# Reshaping a nanobody against a DUF2200 protein

Our target is a DUF2200 domain-containing protein from Lacticaseibacillus.

Target sequence: MTKSVGEMKMASIYALYLNKVRRKGRSQAELNAVLGWLTGWPEEELAALPETLTVAHFCDQAKWTTHADQISGMICGVRVEKVTDPLMRRVREMDKVVDELAKGRPIAKIIRSGQPN

Starting nanobody, numbered sequentially rather than by an antibody scheme: QVQLQESGGGLVQAGGSLRLSCAASGNIFVIADMGWYRQAPGKEREFVAGINWDGIPDYADSVKGRFTISRDNAKNTVYLQMNSLKPEDTAVYYCAVLFLSDSVRGGDPDYWGQGTQVTVSS

This is the structural model for those sequences.
């Protein structure tokens, strides 16, 4: 049986994100702000994700920002804007903004802007 | 909470072979790149081989054609087959995890193993 990213626990992915941004001098509050903007999940809930919540269910329940399509560039060896699988596209969007935060980018530049959906 | 356990190091004659293994905790292989680095005494740690989450390998020039990296996602294990070993390959070999990396050659792994000694005698 091939395991997929969607079957992973979102709390486990969040812990990896948190470790990375903290190692790079960013705070949990900053991580929650960026992910909250992208996914529409309340910041308080991001800090306390149920251990049973899968990545697939997290993404399905998210209220994705209307600006998510503006997230582009290389992450994990792929370009976000070229990912065709809808779930993986959302995962790579999260990966990309977390990577930008870890690389020191100001939150104001991570948060994409444009016409509302 | 990623734990890495290397095994397979040892003493080998020049021209011989060794196979290193690195078992990772959790299901990290679905989302992460894996790599092998090495450090000889008095030298900086250097990239040896990497394999991305999609299974595409890359190698340092000094080992290309002699070393093969592979991964077994079902076992959460990455392997480094080292053939035609030279005394210059003597080093401590470290398994590494690169999360959210632009390439397998990334110089800033998020997690490191404890290392396993490889010694190649002439």
């Amino acid at each position: 049986m091939t395991k997929s990213v969607g079957e992973m626990k979102m709390a486990s992915i969040y812990a990896l994100y948190l470790n990375k941004v903290r190692r790079k001098g960013r705070s949990q509050a900053e991580l929650n702000a960026v992910l909250g903007w992208l996914t529409g999940w309340p910041e308080e809930e991001l800090a306390a994700l149920p251990e049973t919540l899968t990545v697939a269910h997290f993404c399905d329940q998210a209220k994705w920002t209307t600006h998510a399509d503006q997230i582009s560039g290389m992450i994990c060896g792929v370009r976000v804007e070229k990912v065709t699988d809808p779930l993986m596209r959302r995962v790579r969007e999260m990966d990309k903004v977390v990577d930008e935060l870890a690389k020191g980018r100001p939150i104001a530049k991570i948060i994409r802007s444009g016409q509302p959906n | 909470q990623v734990q890495l356990q290397e095994s397979g190091g040892g003493l080998v004659q020049a021209g011989g072979s060794l196979r290193l293994s690195c078992a990772a905790s959790g299901n990290i292989f679905v989302i992460a790149d894996m790599g092998w680095y090495r450090q000889a005494p008095g030298k900086e740690r250097e990239f040896v081989a990497g394999i991305n989450w999609d299974g595409i390998p890359d190698y340092a020039d000094s080992v290309k054609g002699r070393f093969t990296i592979s991964r077994d996602n079902a076992k959460n294990t990455v392997y480094l087959q080292m053939n035609s070993l030279k005394p210059e390959d003597t080093a401590v070999y470290y398994c590494a995890v690169l999360f959210l990396s632009d390439s397998v050659r990334g110089g800033d792994p998020d997690y490191w193993g404890q290392g396993t000694q490889v010694t190649v005698s002439s």

Every structure and binding outcome here is computed, not measured.

## 1. Y111L

We begin in the nanobody's CDR3, where Tyr111 rests against the target's Leu16 and Asn19 and hydrogen bonds to the latter. With leucine there, computed binding is essentially unchanged, so we keep tyrosine. Leu111 only grazes those two residues, but the binder's Val2 now meets Leu16, which may compensate.

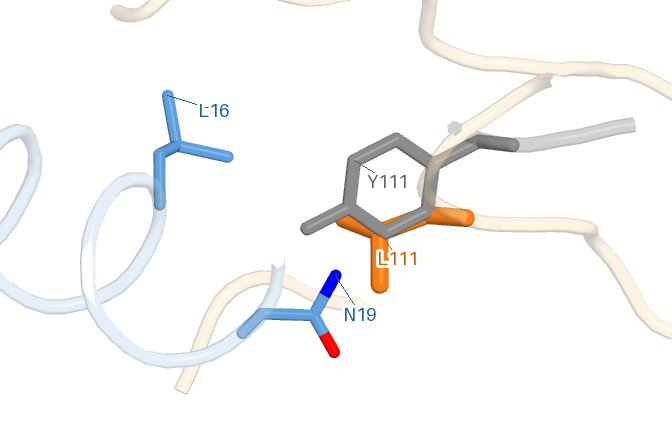
Y111L, with the old side chain gray, the new one orange, and target residues Leu16 and Asn19 blue. Only one of the repeated predictions is pictured each time, with dashes for its possible hydrogen bonds; the discussion ignores those that don't recur across predictions.

## 2. L100M

Leu100, also in CDR3, nestles among the target's Tyr17, Lys20, Asp95 and Val98. Methionine is predicted to diminish binding. It loses Val98, and despite new contacts elsewhere, the binder's Phe99 and Tyr111 lose their packing against target Tyr17 and Leu16, respectively. Branched leucine probably fills this space better than a flexible, unbranched chain.

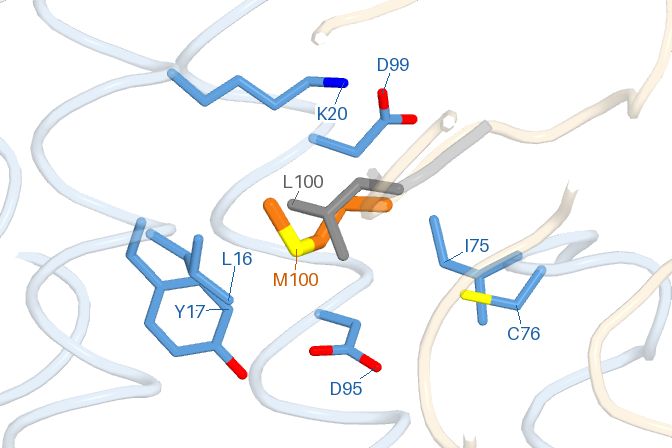
L100M among target residues including Tyr17, Lys20 and Asp95.

## 3. L100F + D102G

Now Leu100 becomes phenylalanine, while glycine replaces CDR3's Asp102, which forms a salt bridge with target Lys103 but lies near the like-charged Asp99. This candidate scores below the starting design. The ring reaches target Leu16 but gives up Lys20 and Val98, and glycine cannot make the salt bridge. Either loss could be responsible.

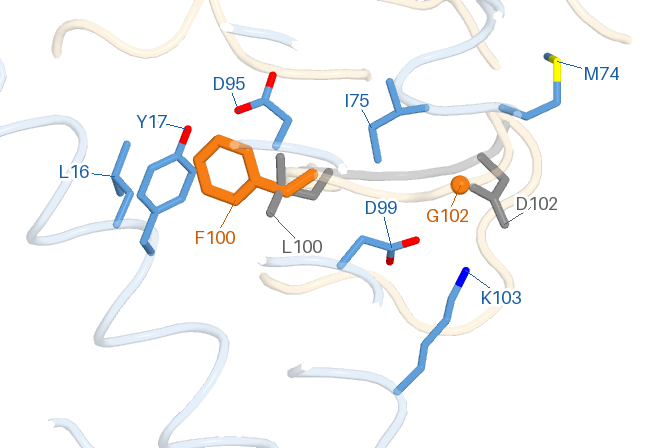
L100F + D102G with target residues including Leu16, Tyr17, Asp99 and Lys103.

## 4. F99D + D102E

CDR3's Phe99 lies against the target's Leu16 and Tyr17, its backbone hydrogen bonded to Lys20. It becomes aspartate, while Asp102, the partner of target Lys103, lengthens to glutamate. Computed binding goes down sharply, and no reliable pose emerges. A charge on that greasy helical patch is a plausible cause, though we cannot separate the replacements.

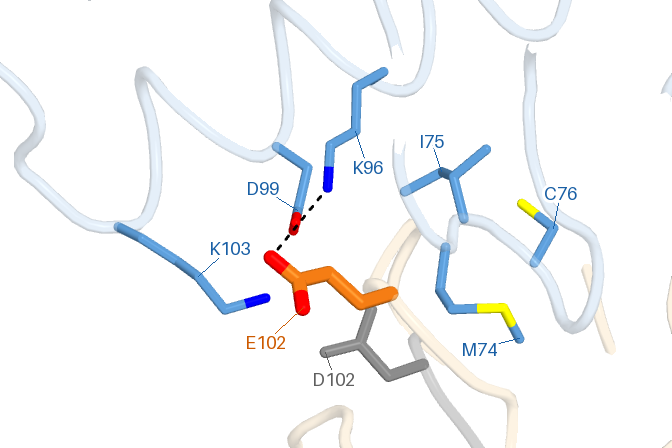
D102E with target residues including Lys96, Asp99 and Lys103.

## 5. F99I + S101T

Here isoleucine takes Phe99's place on that helix, and threonine replaces CDR3's Ser101, which just brushes target Cys76. The pair scores below the starting design. Ile99 keeps target Leu16 and the backbone bond but misses Tyr17. The nanobody shifts, and its Trp53 loses a hydrogen bond to Cys76. Hydrophobic character alone may not substitute for the ring's reach.

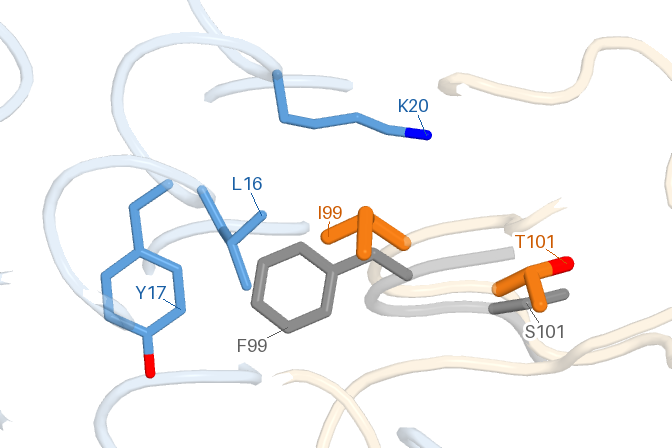
F99I + S101T with target residues Leu16, Tyr17 and Lys20.

## 6. N27F + Y111V

Asn27, in CDR1, lightly touches the target's Lys3 and Met8. It becomes phenylalanine, and Tyr111, over target Leu16 and Asn19, becomes valine. Together they are predicted to diminish binding greatly. Without a dependable pose, the contacts cannot tell us why.

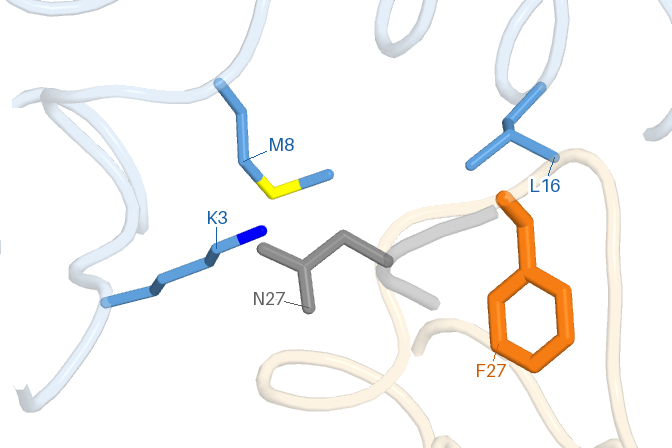
N27F laid onto the earlier design's pose, with target residues Lys3, Met8 and Leu16.

## 7. S101L + P109E

Both of these CDR3 residues make only glancing contact, Ser101 with target Cys76 and Pro109 with target Arg23. The candidate with leucine and glutamate scores far below the starting design. Its placement is uncertain. Perhaps proline supports the loop's shape, or leucine lacks room.

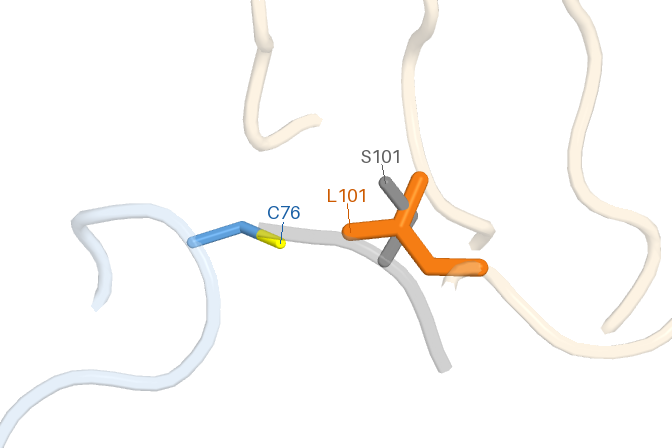
S101L with the target's Cys76.

## 8. V30I

Back in CDR1, Val30 sits against the target's Val5 and Met8, and isoleucine adds one carbon. Computed binding holds steady, so the starting design remains the best design so far. Ile30 keeps both contacts and adds target Ser4, apparently too small a gain to matter.

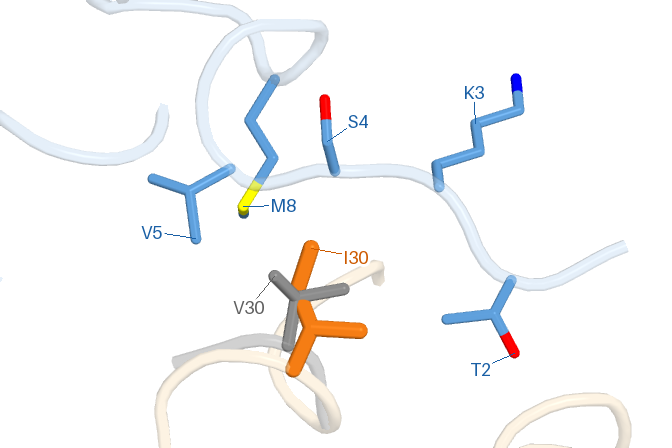
V30I with target residues including Ser4, Val5 and Met8.

## 9. W53T + Y111F

Threonine replaces CDR2's Trp53, which hydrogen bonds to the backbone of target Cys76. Meanwhile Tyr111, bonded to target Asn19, sheds its hydroxyl. Computed binding goes up, and we carry both replacements forward.

Thr53 makes no lasting contact, while Phe111 still lies against target Leu16 and Asn19. Lost hydrogen bonds hardly explain a gain. A less polar ring may suit Leu16, but neither replacement is tested alone.

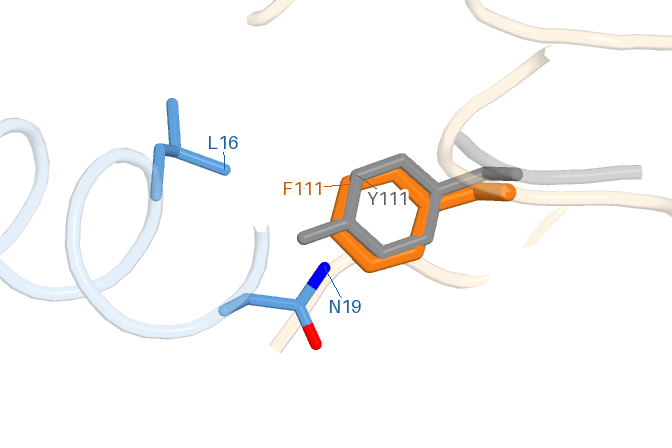
Y111F with target residues Leu16 and Asn19.

## 10. F99V + F111V

The binder's Phe99 and Phe111 both lean on target Leu16, and also reach Tyr17 and Asn19, respectively. What happens when both become valine? The candidate scores far below the best design so far. Val99 trades Tyr17 for packing against target Lys20, Val111 scarcely reaches Asn19, and the pose moves. Valines are probably too short to cover this helix face.

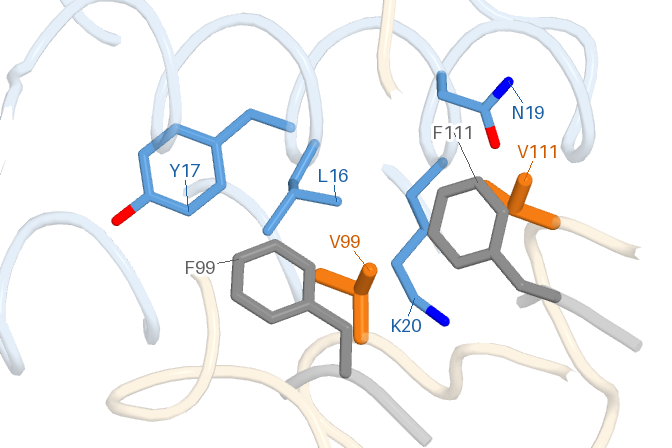
F99V + F111V with target residues Leu16, Tyr17, Asn19 and Lys20.

## 11. V30L + T53W

Val30, against target Val5 and Met8, becomes leucine, and Thr53, which has no steady partner, returns to tryptophan. This pair is predicted to boost binding, giving a new best design so far.

Leu30 meets the target's Ser4 and Met8, and Trp53 both bonds to and packs against target Cys76. The binder's Asn27 also gains a hydrogen bond and packing with target Thr2. A closer fit at the target's N-terminus, its Cys76 loop, or both could explain the gain.

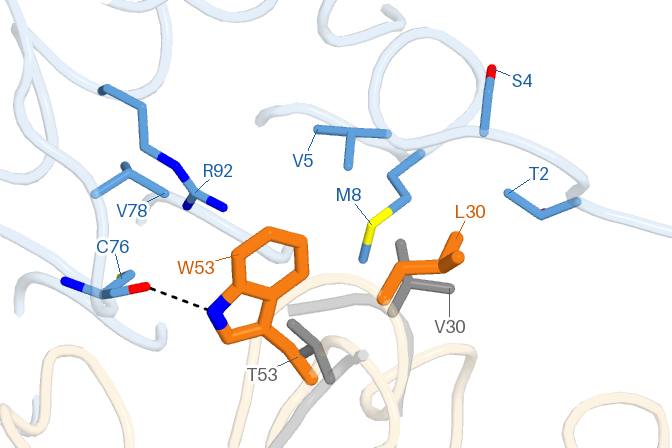
V30L + T53W with target residues including Thr2, Ser4, Met8 and Cys76.

## 12. F99V + D108N

CDR3's Asp108 forms salt bridges with the target's Arg23 and Lys24. It becomes neutral asparagine, while Phe99, now against target Leu16, Tyr17 and Lys20, becomes valine. Computed binding goes down steeply. Asn108 finds no stable partner, Val99 packs against Leu16 alone while keeping its backbone bond, and the nanobody shifts. Losing charge pairing probably compounds the loss of the ring.

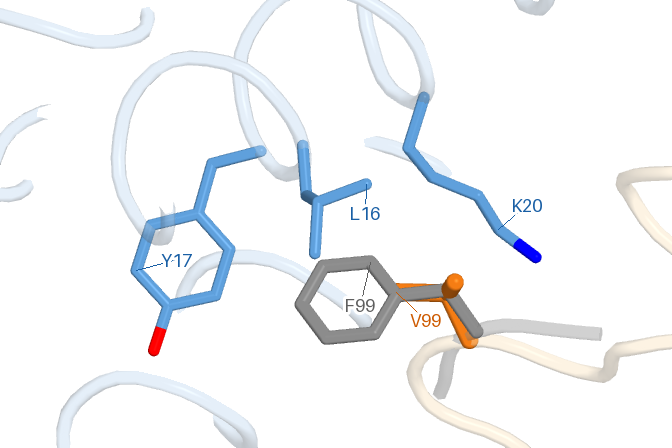
F99V with target residues Leu16, Tyr17 and Lys20.

## 13. L30Y

Next, tyrosine replaces Leu30, which touches the target's Ser4 and Met8. The result scores below the best design so far. Tyr30 keeps Ser4 and hydrogen bonds to the backbone of target Lys3, but leaves Met8. Valine, isoleucine and leucine all reach that methionine, suggesting that this hydrophobic contact is worth more than the new bond.

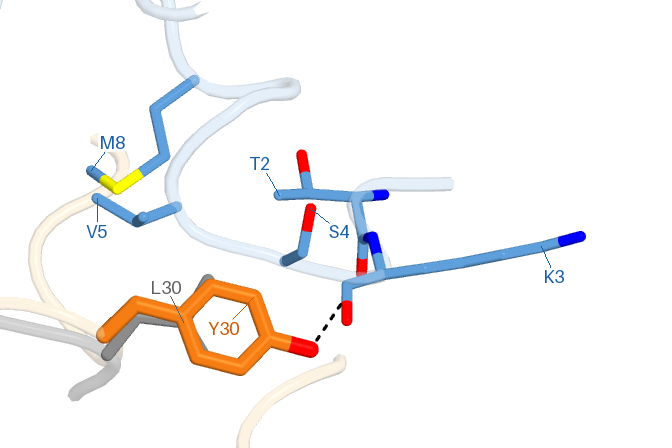
L30Y with target residues including Lys3, Ser4 and Met8.

## 14. I31T + S101G

CDR1's Ile31, resting on target Val5 and Met8, becomes threonine, and Ser101, at the edge of target Cys76, becomes glycine. These replacements are predicted to diminish binding severely. Gly101 gains a backbone bond to Cys76, but Thr31 leaves its hydrophobic partners, the pose changes, and the binder's Asn27 and Trp53 lose their hydrogen bonds. A polar residue at 31, a looser CDR3, or both may be at fault.

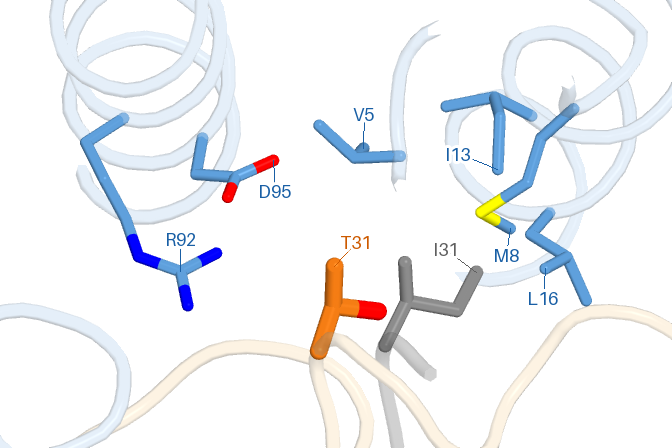
I31T with target residues including Val5, Met8, Arg92 and Asp95.

## 15. N52R

Asn52, in CDR2, has no consistent contact with the target. With arginine there, computed binding goes up, and we keep the replacement. Arg52 only skims target Cys76 and Gly77, while the binder's Leu100 gains target Ile75 and loses Lys20 and Asp99. These contacts do not clearly explain the improvement, which may be indirect.

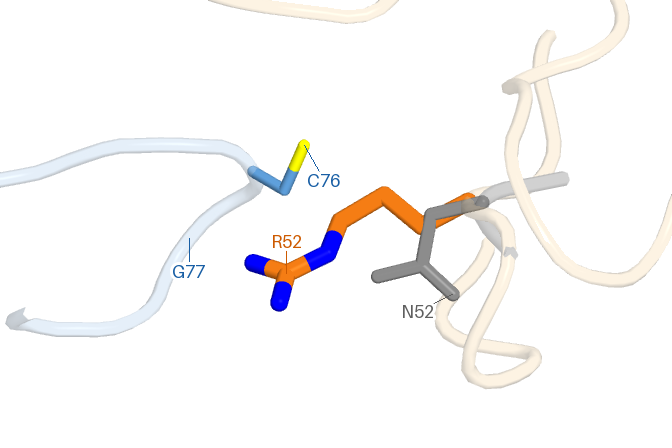
N52R with target residues Cys76 and Gly77.

## 16. R52H + F99V

Histidine replaces Arg52 beside the target's Cys76, and valine replaces Phe99 over target Leu16 and Tyr17. This candidate scores below the best design so far. His52 packs against Cys76 and bonds to its backbone, but Val99 misses Tyr17, and the binder's Ile31 loses target Val5 and Met8. The lost hydrophobic packing probably outweighs the new contacts.

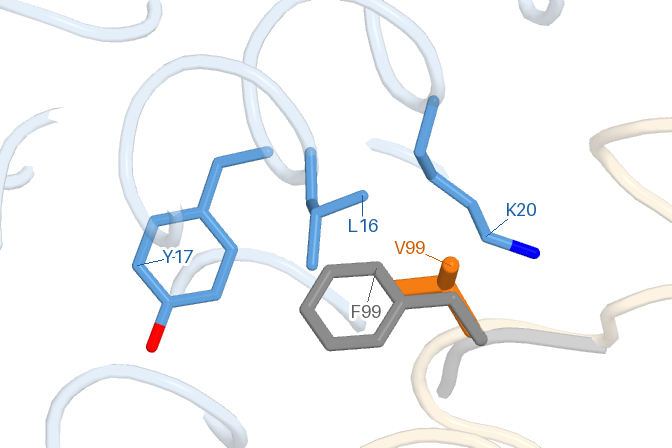
F99V shown with the target's Leu16, Tyr17 and Lys20.

## What this target wants from a binder

The best design overall is candidate 15, which carries V30L + N52R + Y111F and scores far above the start, with a confidently predicted interface.

Final sequence: QVQLQESGGGLVQAGGSLRLSCAASGNIFLIADMGWYRQAPGKEREFVAGIRWDGIPDYADSVKGRFTISRDNAKNTVYLQMNSLKPEDTAVYYCAVLFLSDSVRGGDPDFWGQGTQVTVSS

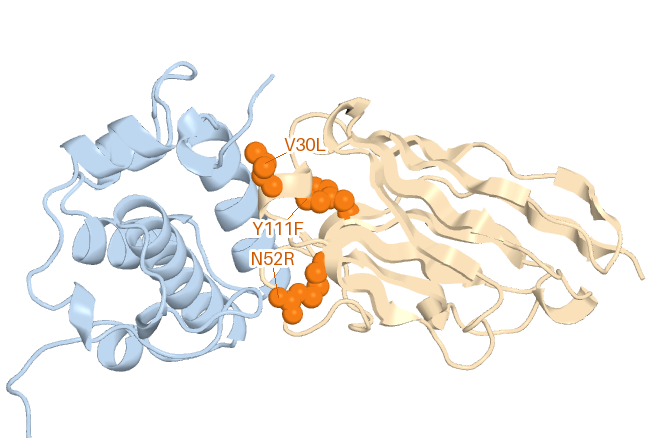
The final complex, with the target pale blue, the binder pale orange, and the V30L + N52R + Y111F side chains as orange spheres.

The predictions favor a hydrophobic CDR3 core: Phe99 over the target's Leu16 and Tyr17, Leu100 reaching Tyr17 and Val98, and Phe111 over Leu16 and Asn19, where leucine is also tolerated. Around it, the binder's acidic Asp102, Asp108 and Asp110 pair with the target's basic Lys103, Lys20, Arg23 and Lys24.

In CDR1, they favor aliphatic side chains at 30 and 31 against target Met8, with Asn27 bonding to target Thr2. In CDR2, they favor arginine at 52, for unclear reasons, beside Trp53 on the target's Cys76 loop.

They argue against methionine at binder position 100 and tyrosine at 30. Every candidate that removes Phe99, puts valine at 111, makes 31 polar, neutralizes Asp108, or alters Ser101, Asp102 or Pro109 also fares worse, though always with a second replacement present. Above all, avoid trading hydrophobic packing for an extra hydrogen bond, an exchange these predictions repeatedly disfavor.